Reshaping a nanobody against a FeoA family protein

The surface this nanobody covers, on a FeoA family protein from Bacteroidota, runs from a methionine-bearing helix through a hydrophobic loop to the neighboring strands. All structures and binding effects here are computed, and none is an experimental finding.

Target: MKLSQLNKGEQGIIKEFTDLEMSVKLMEMGCLPGEVIKVERIAPLGCPIAVSISGYQLSLRVQEASTIELI

Starting nanobody: QVQLVETGGGLVQAGGSLRLSCAASGNSISDYWMGWFRQAPGKQRELVAAITPVGRPLYADSVKGRFTISRDNTKGSVYLQMNSLKPEDTAVYYCAANRIGGGREPEMYWGRGTQVTVSS

The predicted pose of the binder on its target:
Amino acid sequence: MKLSQLNKGEQGIIKEFTDLEMSVKLMEMGCLPGEVIKVERIAPLGCPIAVSISGYQLSLRVQEASTIELI
Amino acid sequence: QVQLVETGGGLVQAGGSLRLSCAASGNSISDYWMGWFRQAPGKQRELVAAITPVGRPLYADSVKGRFTISRDNTKGSVYLQMNSLKPEDTAVYYCAANRIGGGREPEMYWGRGTQVTVSS
Repeated sequence: MKLSQLNKGEQGIIKEFTDLEMSVKLMEMGCLPGEVIKVERIAPLGCPIAVSISGYQLSLRVQEASTIELI
Repeated sequence: QVQLVETGGGLVQAGGSLRLSCAASGNSISDYWMGWFRQAPGKQRELVAAITPVGRPLYADSVKGRFTISRDNTKGSVYLQMNSLKPEDTAVYYCAANRIGGGREPEMYWGRGTQVTVSS
């Protein structure tokens, strides 16, 4: 299951990344394996996606969210 | 500012065990996500195990059941117990730390690495 497939209010545990170069960026931004990530909002056009991780909020493009595998 | 130093690497026969330690200094690690990564020659760095600030572990499929990550926030240390080692576990192992929240931007810190070599 990919993060980009979740609806508002849904959450998952980050398992791994499908794109190694993107994973470096995502982990630097706080998308860390083992952490719970929750979709807080999805912009009207479907992008960006606002998420929270341990109370920290960030916005992801759908392309970025599509590289995050959830447990 | 967190500085990470890995110890415990070395040469071991297949089927053997090693325990890696990562000593953190410069700040408490109680709020930090901690991880172990490894990189073999000619391969990309990969996550081996992670442990969240609240103690939830996560393992790569290739090491599940053989490796155990743990943390001791009082000592500022993270450990990787590696059992039933295989030649394919041969790599440089890196400790990593990241802190989320607290009104600060996340920042990833890396150790210098420790070599693990598993001979057949």

Numbering is sequential along each chain. Every mutation is in the nanobody, and each variant is compared with the baseline, the best design so far.

1. G102, in the CDR3 loop, has no steady target contact. What is the verdict on G102A: tighter, looser or the same predicted binding? Prediction: Tighter, so this becomes the baseline. A102 meets target G55, and the nanobody's L58 reaches target K15, though its I100 loses target G30. The added methyl may supply a snug contact while restraining a flexible loop.

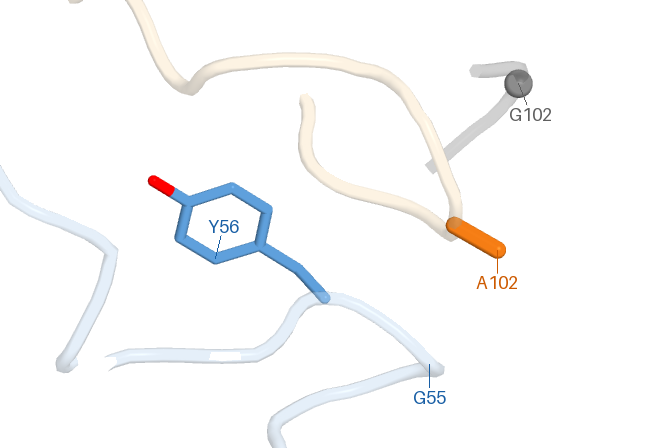
G102A near target G55 and Y56, with the old binder overlaid on the new pose (old side chain gray, new orange, target blue). Throughout, dashed lines are the polar contacts of just the one model drawn; the description keeps to bonds found in a majority of the models.

2. T52, in CDR2, rests against target G34 and E35. What is the expected net effect of T52N on binding? Prediction: A large loss. Asparagine only grazes E35, and the nanobody's Q44 and L58 lose target E21 and K15. Threonine's compact shape probably suits this spot better.

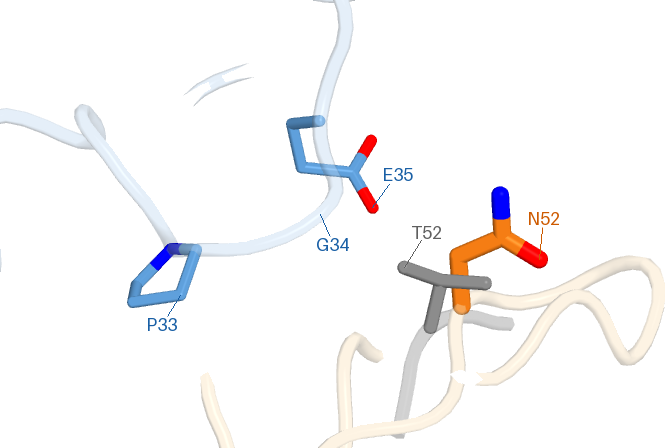
T52N beside target P33, G34 and E35.

3. I100, in CDR3, contacts target L32, I53 and S54. True or false: I100L is predicted to outperform the baseline. Prediction: False, it underperforms. Leucine keeps those partners and adds target G30 and Y56, but the nanobody's A102 loses target G55. The broader contact may come at the expense of the neighboring loop's fit.

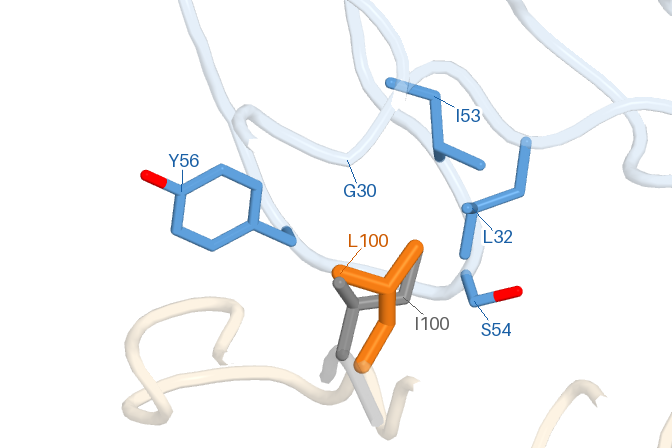
I100L among target G30, L32, I53, S54 and Y56.

4. In CDR3, N98 hydrogen-bonds to the backbone of target M27 and touches L32, G101 brushes target S54, G55 and Y56, and P106 lies against target M29, G30 and Y56. Is a variant with N98T, G101R and P106V expected to bind more tightly? Prediction: No, far more weakly, with no reliable placement on the target. Shortening N98 or removing the proline ring could disrupt the fit, but the individual effects cannot be separated.

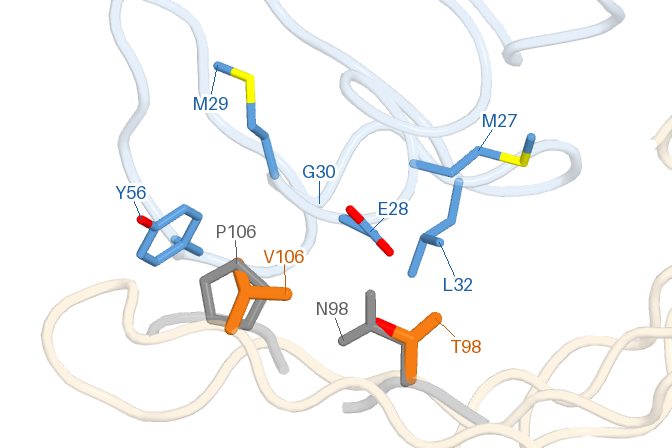
P106V and N98T, overlaid on the earlier pose near target M27, M29, G30 and Y56.

5. G101 skims target S54 through Y56, A102 touches target G55, and M108, also in CDR3, contacts target M27 and E28. I'm curious: would G101Q, A102L and M108Y together give a firmer modelled grip? Prediction: No, a much weaker one. The binding arrangement becomes uncertain. All three mutations add bulk, so crowding is plausible, though none can be singled out.

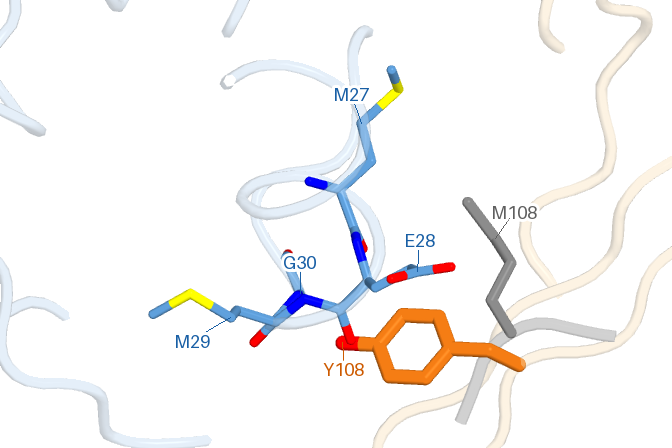
M108Y, overlaid on the earlier pose near target M27, E28, M29 and G30.

6. P106 sits against target M29, G30 and Y56. Is predicted binding tighter, looser or the same with P106L? Prediction: Much looser. Leucine retains only Y56, and the nanobody's I100 trades target I53 for E35. Proline's ring probably both fits this surface and shapes CDR3, which a flexible hydrophobic side chain cannot replicate.

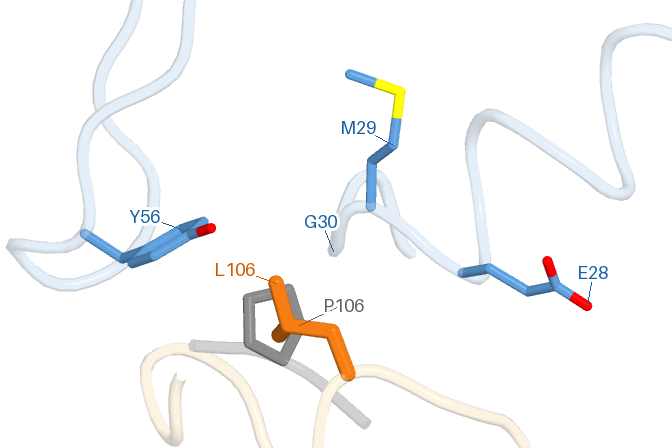
P106L near target M29, G30 and Y56.

7. M108 leans on M27 and E28 of the target helix. What net change in binding is expected from M108F? Prediction: A large loss. Phenylalanine touches the same residues, so the contacts do not explain the result. A rigid ring may adapt less well than methionine's flexible chain.

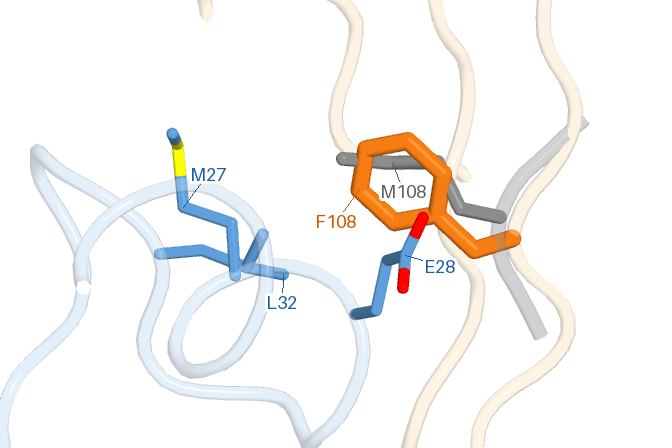
M108F beside target M27, E28 and L32.

8. M108 has the same target partners, M27 and E28. True or false: M108R beats the baseline in modelled binding. Prediction: False, it falls far short, and no dependable pose emerges. Although arginine could in principle pair with E28, its charged tip may be poorly accommodated beside nonpolar M27.

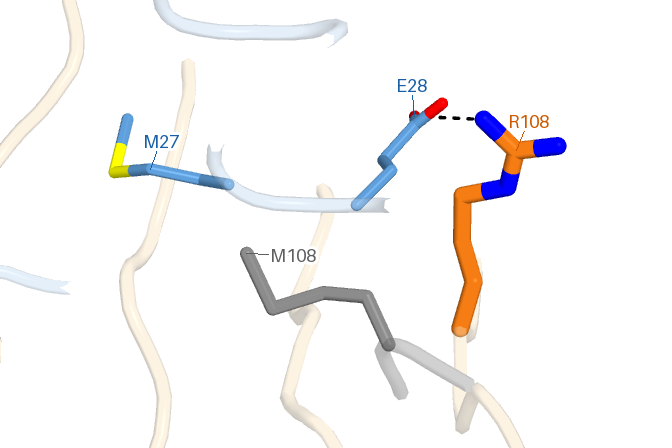
M108R with target M27 and E28.

9. T52 lies against target G34 and E35. Is T52F expected to bind more tightly? Prediction: No, far more weakly. The model cannot place this variant with confidence. Taken with T52N, this suggests little tolerance for larger side chains so near the target backbone.

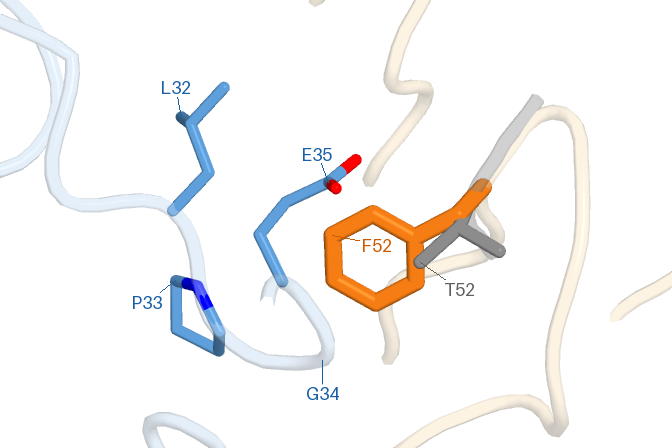
T52F, overlaid on the earlier pose near target P33, G34 and E35.

10. P106 contacts target M29, G30 and Y56. Could you tell me whether P106A holds the target more firmly in the model? Prediction: No, less firmly. Alanine gives up those partners and merely brushes target E28. Since smaller and larger replacements both fare worse, the ring's shape and stiffness seem to matter more than size alone.

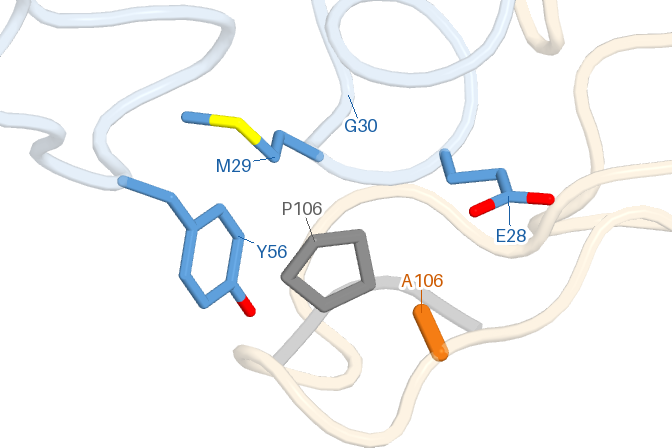
P106A near target E28, M29, G30 and Y56.

11. I100 contacts target L32, I53 and S54, R104 in CDR3 grazes target Y56, and M108 meets target M27 and E28. What is the computed verdict on I100V, R104N and M108Q together: tighter, looser or the same? Prediction: Far looser, with no trustworthy pose. The earlier M108 results make the polar glutamine a suspect, but this variant does not isolate it.

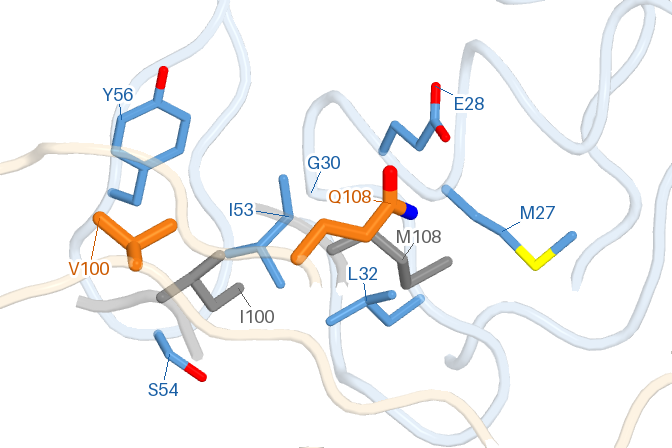
I100V and M108Q, overlaid on the earlier pose near target M27, E28, L32 and I53.

12. L58, in CDR2, touches target K15 and P33. What is the expected net effect of L58V? Prediction: A gain in binding, making this the baseline. Valine keeps only P33, but the nanobody's R56 now lies against target G34 and its E105 hydrogen-bonds to target Y56. The shorter side chain may let the loops settle more favorably.

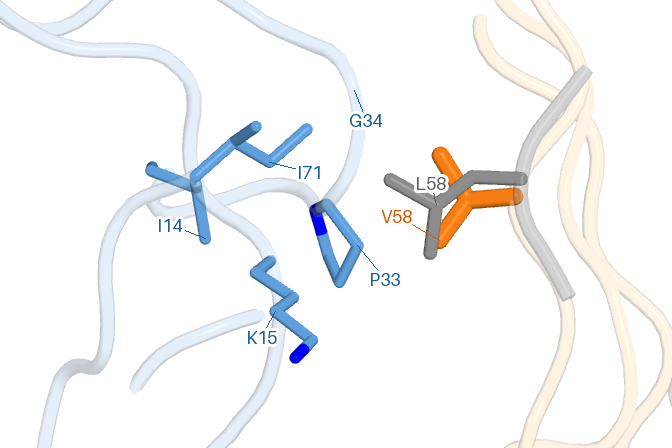
L58V near target K15, P33 and G34.

13. P53, in CDR2, brushes target E35, I100 contacts target L32, I53 and S54, and G101 skims target S54 through Y56. True or false: P53R, I100L and G101E together are predicted to outperform the baseline. Prediction: True, and all three are carried forward. L100 touches target G30, L32, E35, I53 and Y56, while E101 grazes Y56 and R53 has no steady partner. The nanobody's A102, E105 and P106 lose target G55, Y56 and G30, respectively. I100L alone was unfavorable earlier, so context appears to matter, and no single mutation earns the credit.

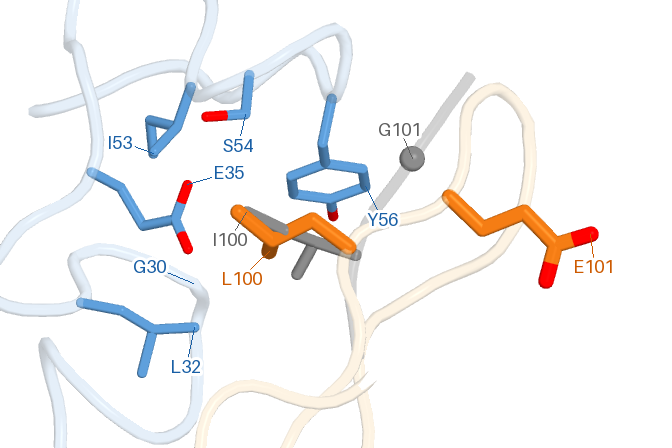
I100L and G101E near target L32, E35, I53 and Y56.

14. R104 makes only glancing contact with target Y56. Is R104V expected to bind more tightly? Prediction: No, binding is essentially unchanged, and the baseline stays. Valine is equally peripheral, which suggests that the positive charge here contributes little.

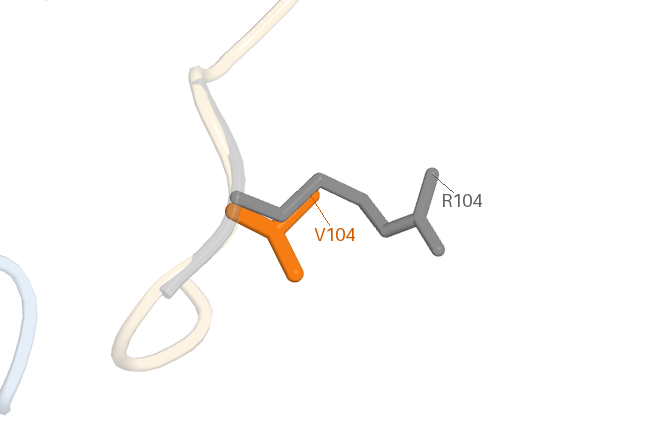
R104V, with no target residue close enough to be drawn.

15. L100 contacts target G30, L32, E35, I53 and Y56. I wonder, does L100V give a firmer modelled hold? Prediction: No, about as firm, so leucine stays. Valine keeps every partner except E35. The nanobody's R53 gains a salt bridge to target E35 and a hydrogen bond to S54, and its W33 reaches target M27. These gains may offset the smaller side chain.

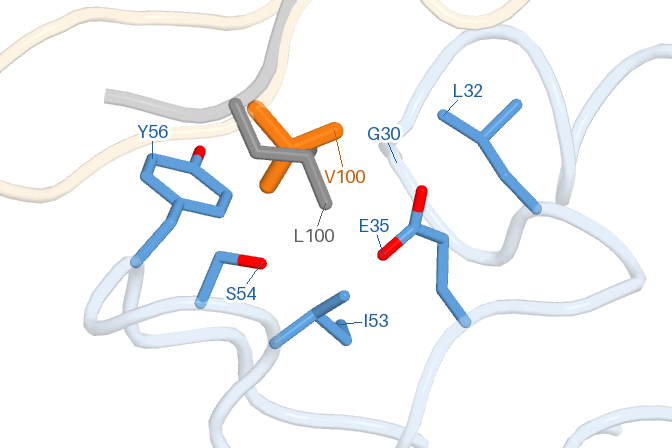
L100V among target G30, L32, E35, I53 and Y56.

16. V58 touches target P33, P106 meets target M29 and Y56, and M108 contacts target M27 and E28. Do V58M, P106F and M108R together make predicted binding tighter, looser or the same? Prediction: Much looser, with no convincing placement. This agrees with the earlier results for M108R and for replacing P106, but leaves the effect of V58M unknown.

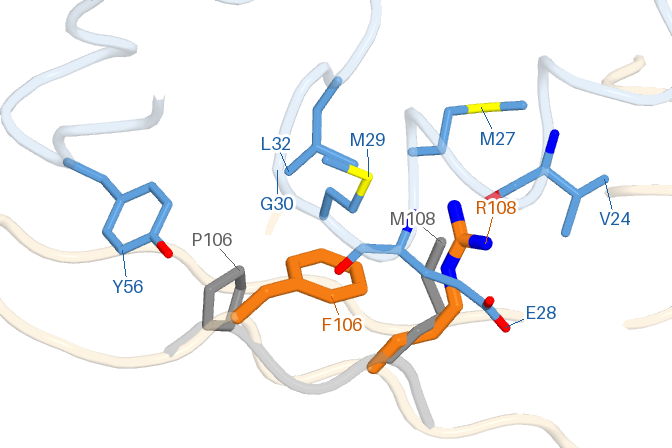
P106F and M108R, overlaid on the earlier pose near target M27, E28, M29 and Y56.

The best design is variant 13, carrying P53R, L58V, I100L, G101E and G102A. It is predicted to bind far better than the starting nanobody, with a confidently modelled interface.

Final nanobody: QVQLVETGGGLVQAGGSLRLSCAASGNSISDYWMGWFRQAPGKQRELVAAITRVGRPVYADSVKGRFTISRDNTKGSVYLQMNSLKPEDTAVYYCAANRLEAGREPEMYWGRGTQVTVSS

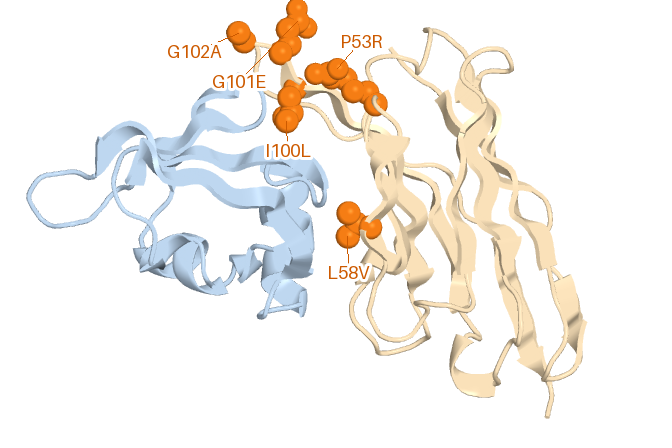
The final complex, with the target pale blue, the binder pale orange and side chains that differ from the start as orange spheres.

What does this target want from a binder? The predictions favor close, largely nonpolar coverage of its M27, L32 and P33. The nanobody's W33, F37, L47 and N98 provide this, with W33 and N98 also hydrogen-bonding to the target backbone. Its framework Q44 and W110 hydrogen-bond to target E21 and E28. These roles come from the modelled structure, as none of these residues is mutated alone.

Among the tested nanobody positions, the predictions favor compact threonine at 52, valine at 58, proline at 106 and flexible methionine at 108. Position 100 suits a branched hydrophobic residue, with the choice depending on its surroundings. Alanine is preferred to glycine at 102, and 104 tolerates valine. The predictions argue against enlarging T52, replacing P106, putting phenylalanine or arginine at 108, or assuming that extra contacts mean a better fit.